User: The residue that catches my eye on this target is a tyrosine in a strand near the end of the chain, a polar aromatic among apolar neighbors. What should a nanobody offer the surface around it? These are the two sequences.
Target, a two-component system response regulator from Methylotenera (possibly one domain of it): MACKLLIVDDNPEVCNLLKLTLAGDAYELKEVSNGVDALNAIKAWRPNIVLLDIMMPGEMNGFQVCKAVKNDPYLKHTYIALLTGKGQVKDIHQGADVGADTYLIKPFSPMVLKTLLARLTQDINFKLF
Starting nanobody: EVQLVESGGGLVQPGGSLRLSCAASGFTVDNHLMAWFRQAPGKEREGVSGIKSVYGSTYYADSVKGRFTISSDNAKNTVYLQMNSLRPEDTAVYYCARIDIVYSPDNGGSPEYYWGKGTLVTVSS

The predicted pose of the binder on its target:
């Protein structure tokens, strides 16, 4: 069974990099470019993993999407990795307040992304003790 | 503001039991990796047990498996460590922690810790 992974970023170059990095892996991929479309896709498609950019134009940024997902008892088990940029301490604290599972600081490499995804299903977070 | 407040430490005889509590505020414990660490005098802080209750995942260090149980009460936003069959080597300050994993361009993943102030457990006859 393929793991469903939603890419949420308004920058098409980031989306293309993510798709190329994950090509040939066992993921079913979809992408959206704004927060409202992201929340709608999460509700309808029920991805297992969401790569969620924080800074998106429009009605909902990534923090607002994450908060909405994590406050919904039917969606809160969705794994959310926030894509963050400069000023990371404030973004990490705010992301944690809304319930994000992990953070990926831009610019990121294919190796960092693959390392994150390899850890998700293996409870590997506890090995960082 | 993230705050973690431990309680339930004290003096107990070998073979006894204690239950530690970690009351959290500023975030919801069920969405986060929560853990207990301990630090004995003269030693480095070490991981004891962890829980991520939204996924139903728990972890125990080998030295405490079968004796300690981590749990959460999400309605009270509180994480517990039930410690049974206590031994003198379990004497330590016990810390509650929230662990955030941050991936950066320079490394594959780094933990970021939010620590409580600790509660002292002394196991002595």
């Amino acid at each position: 069974m393929a793991c469903k992974l939603l890419i949420v970023d308004d920058n098409p170059e980031v989306c293309n990099l993510l798709k190329l990095t994950l090509a040939g892996d066992a993921y079913e991929l979809k992408e959206v470019s704004n927060g409202v479309d992201a929340l709608n896709a999460i509700k309808a498609w029920r991805p297992n993993i969401v790569l969620l950019d924080i800074m998106m134009p429009g009605e909902m940024n990534g923090f607002q999407v994450c908060k909405a997902v994590k406050n919904d008892p039917y969606l809160k088990h969705t794994y959310i990795a926030l894509l963050t940029g400069k000023g990371q301490v404030k973004d990490i604290h705010q992301g944690a307040d809304v319930g994000a599972d992990t953070y990926l600081i831009k610019p990121f490499s294919p190796m960092v992304l693959k390392t994150l995804l390899a850890r998700l299903t293996q409870d590997i977070n506890f090995k960082l003790f | 503001e993230v705050q973690l407040v431990e309680s339930g430490g004290g003096l107990v005889q070998p073979g006894g039991s204690l239950r530690l509590s970690c009351a959290a505020s500023g975030f919801t414990v069920d969405n986060h990796l929560m853990a207990w660490f301990r630090q004995a005098p003269g030693k480095e802080r070490e991981g004891v047990s962890g829980i991520k209750s939204v996924y139903g995942s728990t972890y125990y260090a080998d030295s405490v498996k079968g004796r300690f149980t981590i749990s959460s009460d999400n309605a009270k936003n509180t994480v517990y460590l039930q410690m049974n069959s206590l031994r003198p080597e379990d004497t330590a300050v016990y810390y509650c922690a929230r662990i955030d994993i941050v991936y950066s361009p320079d490394n594959g993943g780094s933990p970021e810790y939010y620590w409580g102030k600790g509660t002292l457990v002394t196991v002595s006859s």

Expert: That tyrosine is Y103 of the target, between T102 and L104. Its surroundings are mixed: apolar I92 and I105, acidic D97 and D101, basic K76 and R119. The binder has a Y103 too, so I will always say whose residue I mean. Every structure and every change in binding discussed here is a computer prediction, and no experiment has confirmed any of them.

User: Start with the mutant V54R/T58F/Y103I. Binder V54 and T58 are in CDR2, and binder Y103 is in CDR3. What do they touch in the template?

Expert: Nothing that can be read reliably, because the starting design has no well-defined predicted position on the target. The triple mutant is predicted to weaken binding, so the template stays. It has no dependable pose either, so no contact explains the result, and the three mutations cannot be separated.

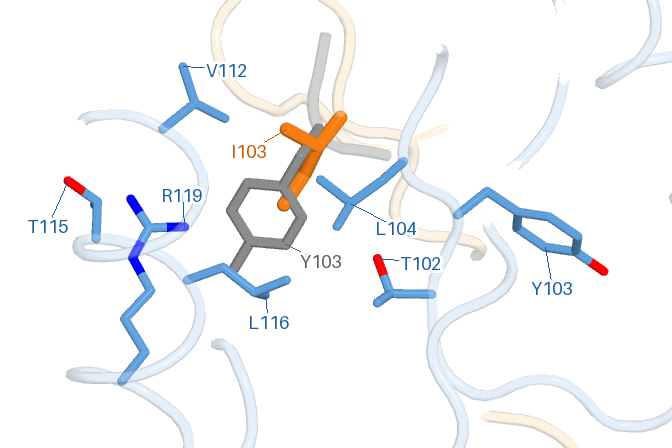
Binder Y103I near target T102, Y103, L104, V112, T115, L116 and R119, with the old side chain gray, the new one orange and the target blue. The close-ups each come from a single predicted structure, whose polar contacts are dashed; the description keeps to bonds found in a majority of the models.

User: Next is D30N/K52N/I101T, with one mutation in each CDR. Two charged side chains become neutral, and an apolar one becomes smaller and polar. The old contacts are still undefined, I assume?

Expert: They are. The predicted effect is negative, and the starting design remains the template. The new contacts are just as unclear. Losing both charges and an apolar side chain might each matter, but this mutant cannot say which does.

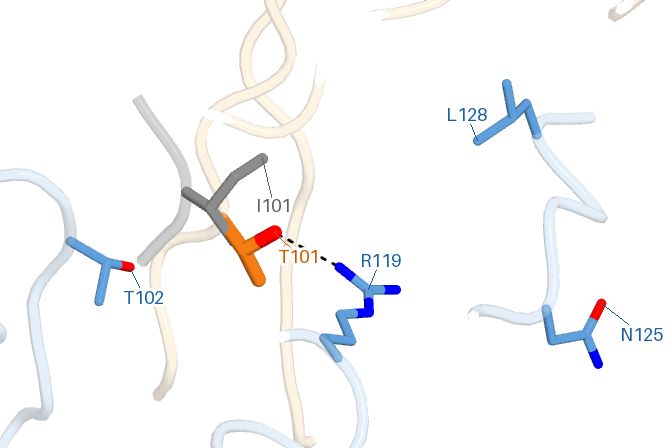
Binder I101T beside target T102, R119, N125 and L128.

User: What about V54N alone? It puts a polar amide in CDR2 where the template has a small apolar side chain, again with no reliable contact to start from.

Expert: This single mutation is expected to reduce affinity, and the template is unchanged. The mutant's pose is also uncertain. Since nothing else changes, the loss belongs to position 54, and a likely reason is that the spot prefers an apolar side chain to a polar one.

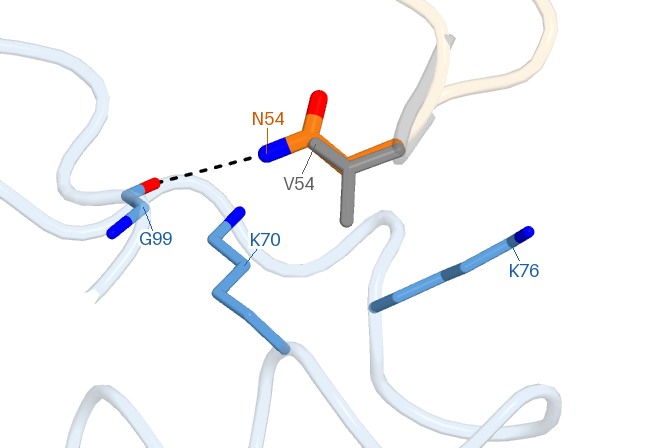
Binder V54N near target K70, K76 and G99, with the old binder laid onto the new pose.

User: Now G26Y/Y55L/V102F, from CDR1, CDR2 and CDR3 in that order. Glycine gains a large ring, tyrosine loses its ring and hydroxyl, and valine becomes aromatic. None has a defined partner beforehand.

Expert: The combination is predicted to be harmful, so it is not carried forward. No trustworthy contacts appear in the mutant, and the contacts therefore leave the result unexplained. Any of the three could be responsible.

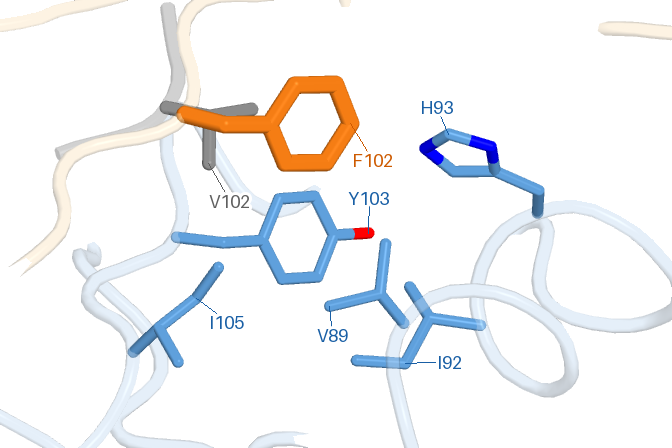
Binder V102F near target V89, I92, H93, Y103 and I105.

User: Y103W changes only binder Y103 in CDR3. It swaps one aromatic for a bigger one, and the old contacts are still unresolved.

Expert: The mutant is predicted to destabilize the complex, and the template stays. The new contacts are unresolved as well. With one mutation, though, the loss can be assigned: keeping an aromatic ring is not enough here, and tryptophan's extra size may be the problem.

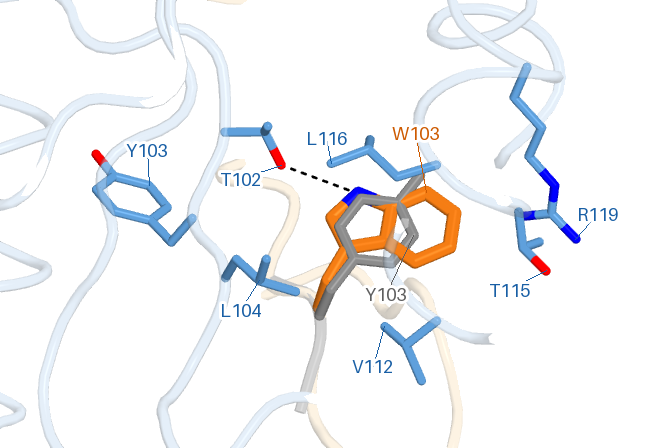
Binder Y103W near target T102, Y103, L104, V112, T115, L116 and R119.

User: Consider H32N/S57R/G108L. CDR1 histidine becomes asparagine, CDR2 serine becomes arginine, and CDR3 glycine gains an apolar side chain. I have no reliable old contacts for these either.

Expert: Together they are predicted to strengthen binding, and this mutant becomes the new template. It also has contacts to discuss. Binder L108 lies against target V112, and its backbone hydrogen-bonds to R119. R57 only grazes N125 and F126, while N32 has no lasting contact. The apolar match between L108 and V112 probably helps, but the gain belongs to the trio.

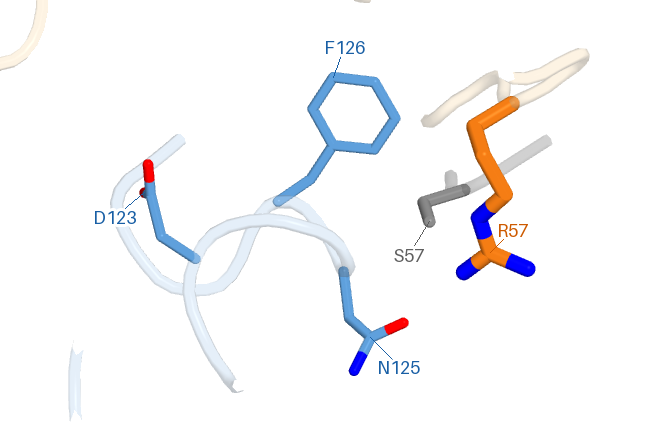
Binder S57R near target D123, N125 and F126.

User: From that template, take R57I/R98I/Y114L. R57 in CDR2 makes its slight contact with N125 and F126. In CDR3, R98 forms a salt bridge with D97, and Y114 stacks against H93 and hydrogen-bonds to it. All three become aliphatic.

Expert: The mutant is expected to reduce affinity, so the template is kept. Its position on the target is no longer well defined. A plausible reason is that isoleucine cannot pair with the charge of D97 as R98 does, though the other two mutations may contribute.

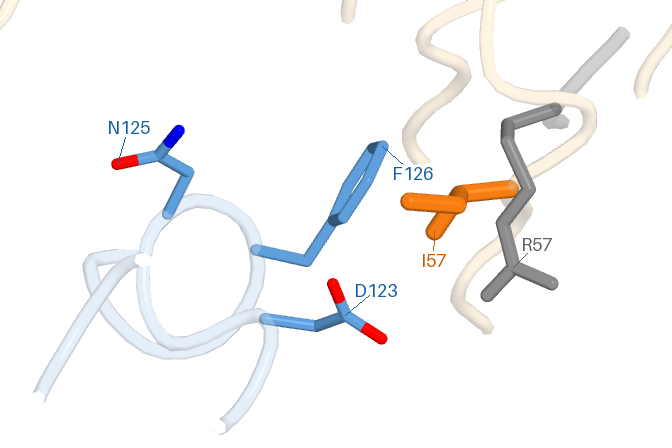
Binder R57I near target D123, N125 and F126.

User: G26K/F27Y/G50F comes next. G26 and F27 in CDR1 lightly touch D97, and G50 in CDR2 lightly touches F129. The mutations add a positive charge, a hydroxyl and a large ring.

Expert: The predicted effect is strongly negative, and the template does not change. The defined pose is lost again. A lysine near D97 looks reasonable on charge, so charge alone does not account for this. The bulk of phenylalanine in place of G50 is one possible cause, but the mutant does not isolate it.

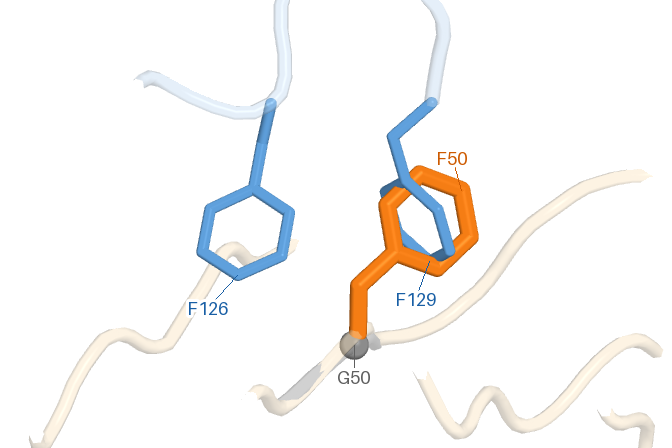
Binder G50F near target F126 and F129, laid onto the earlier design's pose.

User: What of V54P/V102A/Y103L? V54 sits against K76, and V102 against target Y103 and I105. The backbone of binder Y103 pairs with that of target Y103 and I105, while the residue also packs on L104, L116 and R119.

Expert: This mutant is predicted to weaken binding severely, and the template stays as it was. No clear contacts survive. Alanine offers less apolar surface than V102, and leucine lacks the aromatic ring of binder Y103, so lost packing is a fair inference. How much each mutation costs is unknown.

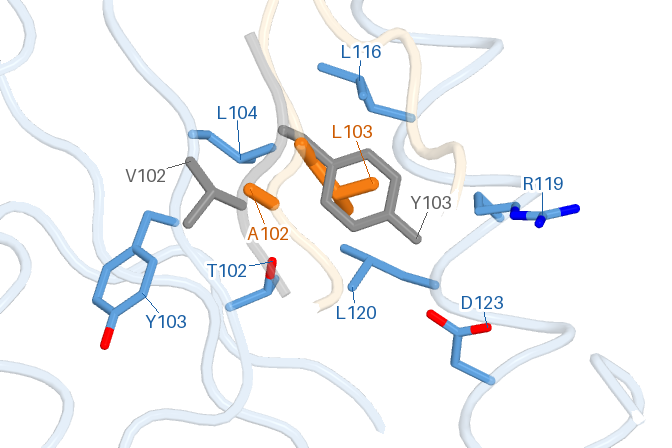
Binder Y103L and V102A near target T102, Y103, L104, L116, R119, L120 and D123.

User: Next, Y55R/D100L/I101F. Y55 in CDR2 packs on H77, Y79 and D101 and hydrogen-bonds to D101. In CDR3, D100 packs on target Y103, and the backbone of I101 hydrogen-bonds to T102 and pairs with target Y103.

Expert: The mutant is predicted to be essentially harmless, with no clear gain, so the template is not replaced. R55 now hydrogen-bonds to the backbone of H77, L100 packs on A96, and F101 keeps its pairing with target Y103 while packing on L128. A salt bridge between binder D30 and K76 disappears. New contacts may offset lost ones.

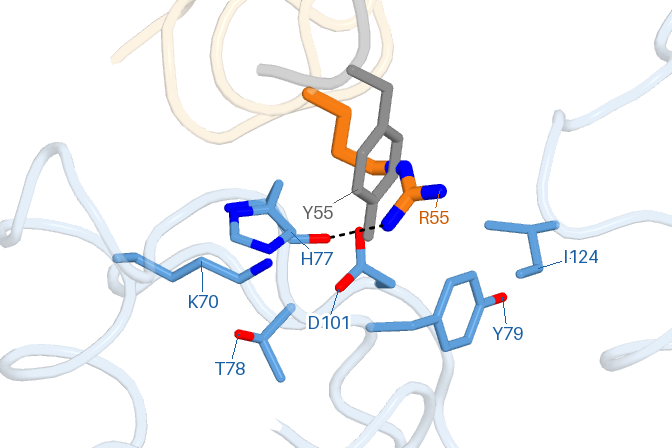
Binder Y55R near target K70, H77, T78, Y79, D101 and I124.

User: Now N31L/V102I/Y113P. N31 in CDR1 packs on K70 and G99, and V102 in CDR3 on target Y103 and I105. Y113, late in CDR3, has no steady contact.

Expert: The trio is predicted to stabilize the complex by a large margin and becomes the template. L31 keeps the contacts of N31, I102 packs on I92 and I105, and P113 still touches nothing steadily. D100 also gains contact with I92, whereas Y114 loses its hydrogen bond to H93. Isoleucine's larger apolar side chain probably suits I92 and I105, but the credit is shared.

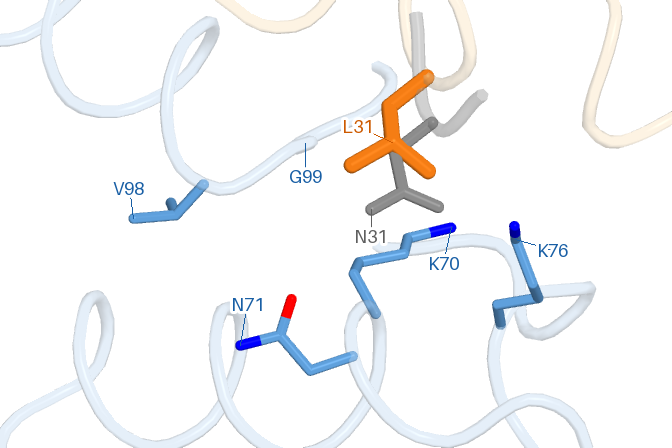
Binder N31L near target K70, N71, K76, V98 and G99.

User: P105D is a single mutation in CDR3. The proline only skims I105, P107 and V112, and an acid takes its place.

Expert: It is expected to enhance affinity, and the mutant is carried forward as the template. The side chain of D105 hydrogen-bonds to both the side chain and the backbone of S109, and the residue packs on F108. Here the gain belongs to one position. The likely reason is that a polar acid can engage S109 in a way proline's side chain cannot.

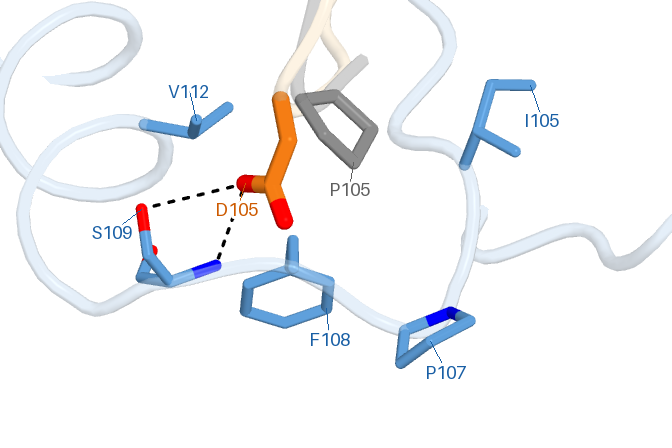
Binder P105D near target I105, P107, F108, S109 and V112.

User: Try V54A/Y59E/Y103S on that template. V54 packs on K76 and has a backbone hydrogen bond to H77. Y59, also in CDR2, packs on I124. Binder Y103 keeps its backbone pairing and packs on T115, L116 and R119.

Expert: The predicted effect is negative, so the template stays. A54 barely reaches H77. E59 packs on K127 and F129 and hydrogen-bonds to the backbone of L128. S103 retains the backbone pairing but loses the packing on T115, L116 and R119. New contacts from R98 to H93 and from D105 to S109 and V112 do not rescue the mutant. Serine's small size plausibly explains part of the loss.

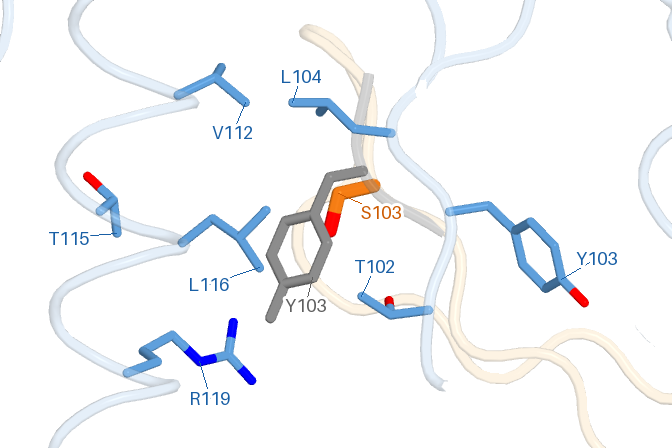
Binder Y103S near target T102, Y103, L104, V112, T115, L116 and R119.

User: F27Y/Y103M/G109Q places methionine at position 103. F27 packs on A96, binder Y103 has the contacts you just described for the template, and G109 in CDR3 lightly touches R119.

Expert: The mutant is predicted to be very harmful and is not kept. M103 holds the backbone pairing and packs on T102, L104, T115 and L116, but no longer on R119. Y27 has no steady contact, Q109 only brushes T115 and R119, and N32 loses its hydrogen bond to the backbone of A96. Methionine is flexible and not aromatic, which may make it a poor substitute, but the F27Y and G109Q mutations cloud the reading.

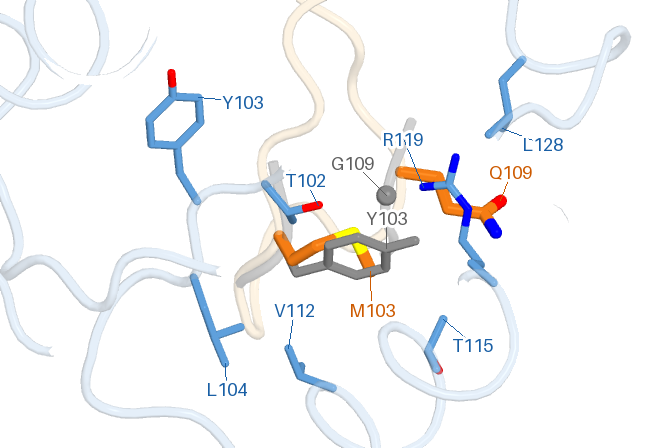
Binder Y103M and G109Q near target T102, Y103, L104, V112, T115, R119 and L128.

User: G26P/R98P/S110G involves two prolines and a glycine. G26 skims H93 and D97, R98 packs on A96, and S110 in CDR3 has no steady contact.

Expert: The combination is predicted to destabilize the complex strongly, leaving the template in place. The binder shifts on the target. P26 and P98 make no steady contact, G110 grazes R119, and the backbone of G109 gains a hydrogen bond to R119. Contacts from V2 to H93 and L31 to K70 vanish, as does the D30 salt bridge with K76. Proline's rigidity could disturb the loops, but the source of the shift is not isolated.

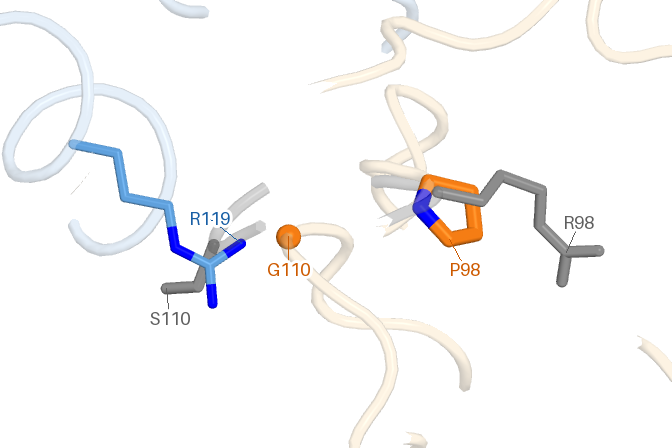
Binder R98P and S110G near target R119, with the old binder laid onto the new pose.

User: I101F now stands alone. I101 packs on T102 and F126, and its backbone pairs with target Y103. The mutation adds an aromatic ring.

Expert: On this template it is expected to reduce affinity, so I101 stays. F101 keeps the backbone pairing, gains a backbone hydrogen bond to T102, and packs on F126 and L128. D100 loses its contact with I92. The local contacts look at least as good as before, so they do not clearly explain the loss.

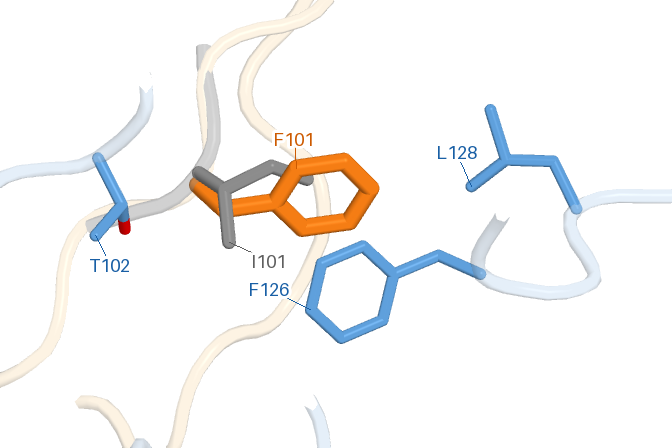
Binder I101F near target T102, F126 and L128.

User: What about G50I/Y103W/D105I? G50 barely meets F129, binder Y103 has its usual pairing and packing, and D105 has the S109 hydrogen bonds and the contact with F108.

Expert: The mutant is predicted to weaken binding, and the template holds. I50 packs on F129. W103 keeps the pairing, packs widely from T102 to R119 and hydrogen-bonds to T102. I105, however, only skims P107 and V112. Isoleucine's side chain cannot hydrogen-bond to S109, a likely part of the cost, though the other mutations may matter too.

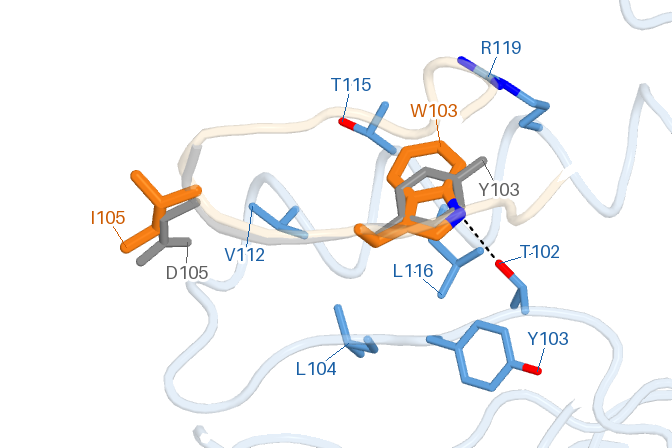
Binder Y103W and D105I near target T102, Y103, L104, V112, T115, L116 and R119.

User: And V54I/D100A/E112D? V54 packs on K76 with a backbone hydrogen bond to H77, D100 packs on I92, and E112 in CDR3 has no steady contact.

Expert: Together these mutations are predicted to be helpful, and the mutant becomes the template. I54 packs on K76 and H77, A100 on target Y103, and D112 brushes I92 and H93. Elsewhere, Y55 hydrogen-bonds to the backbone of H77, R57 to that of L120, and R98 forms a salt bridge with D97, while V2 loses H93. Isoleucine's added apolar surface may help at position 54, but the gain is shared.

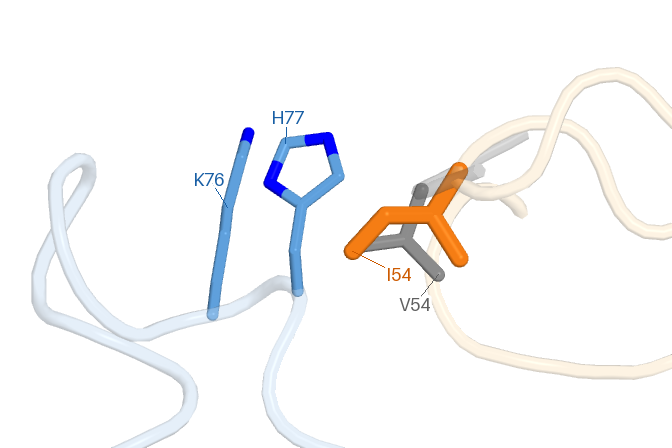
Binder V54I near target K76 and H77.

User: Which design is best overall, and what does this target want from a binder?

Expert: The best is that last mutant, predicted to bind far better than the starting design, with a confidently modelled interface. Whether it really binds is unknown.
Final nanobody: EVQLVESGGGLVQPGGSLRLSCAASGFTVDLNLMAWFRQAPGKEREGVSGIKSIYGRTYYADSVKGRFTISSDNAKNTVYLQMNSLRPEDTAVYYCARIAIIYSDDNLGSPDPYWGKGTLVTVSS

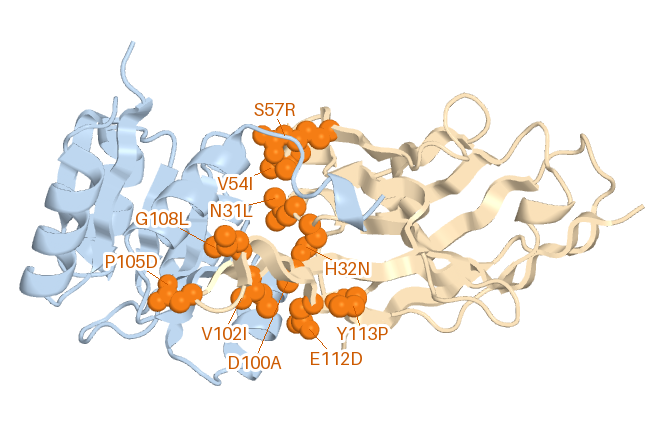
The whole final complex, with the target pale blue, the binder pale orange and the side chains that differ from the start shown as orange spheres.

User: Then which positions carry the interface?

Expert: The predictions favor a CDR3 whose backbone pairs with target Y103 and I105. Binder Y103 anchors it, packing on T115, L116 and R119. Tryptophan alone is predicted to be worse there, and mutants containing isoleucine, leucine, serine or methionine also lose. Keep tyrosine.

Beside it, position 102 seems to want a medium-sized, branched apolar side chain facing I92 and I105: isoleucine appears in a winning combination, alanine and phenylalanine in losing ones. I101 is best left alone, since phenylalanine by itself is predicted to hurt in the later template. L108 offers apolar contact to V112 and T115, though its benefit was never isolated.

Polar partners matter at the edges. D105 has the clearest support, because the single mutation from proline is predicted to help and its side chain reaches S109. R98 suits D97, and both mutants that replace it lose, though never through that mutation alone. In CDR2, K52 pairs with D101 in the final model, and R57 hydrogen-bonds to Y79 and to the backbone of L120 and Q122.

Position 54 favors a branched apolar side chain over K76 and H77. Asparagine alone is predicted to hurt, and arginine, proline and alanine occur only in losing mutants. Y55 is worth keeping for H77, Y79 and D101, although a mutant with arginine there comes out about even.

Finally, be wary of bulk at G50 and of any replacement at G26 or F27. Every such mutant is predicted to lose, but always with other mutations present, so treat that as a caution rather than a rule.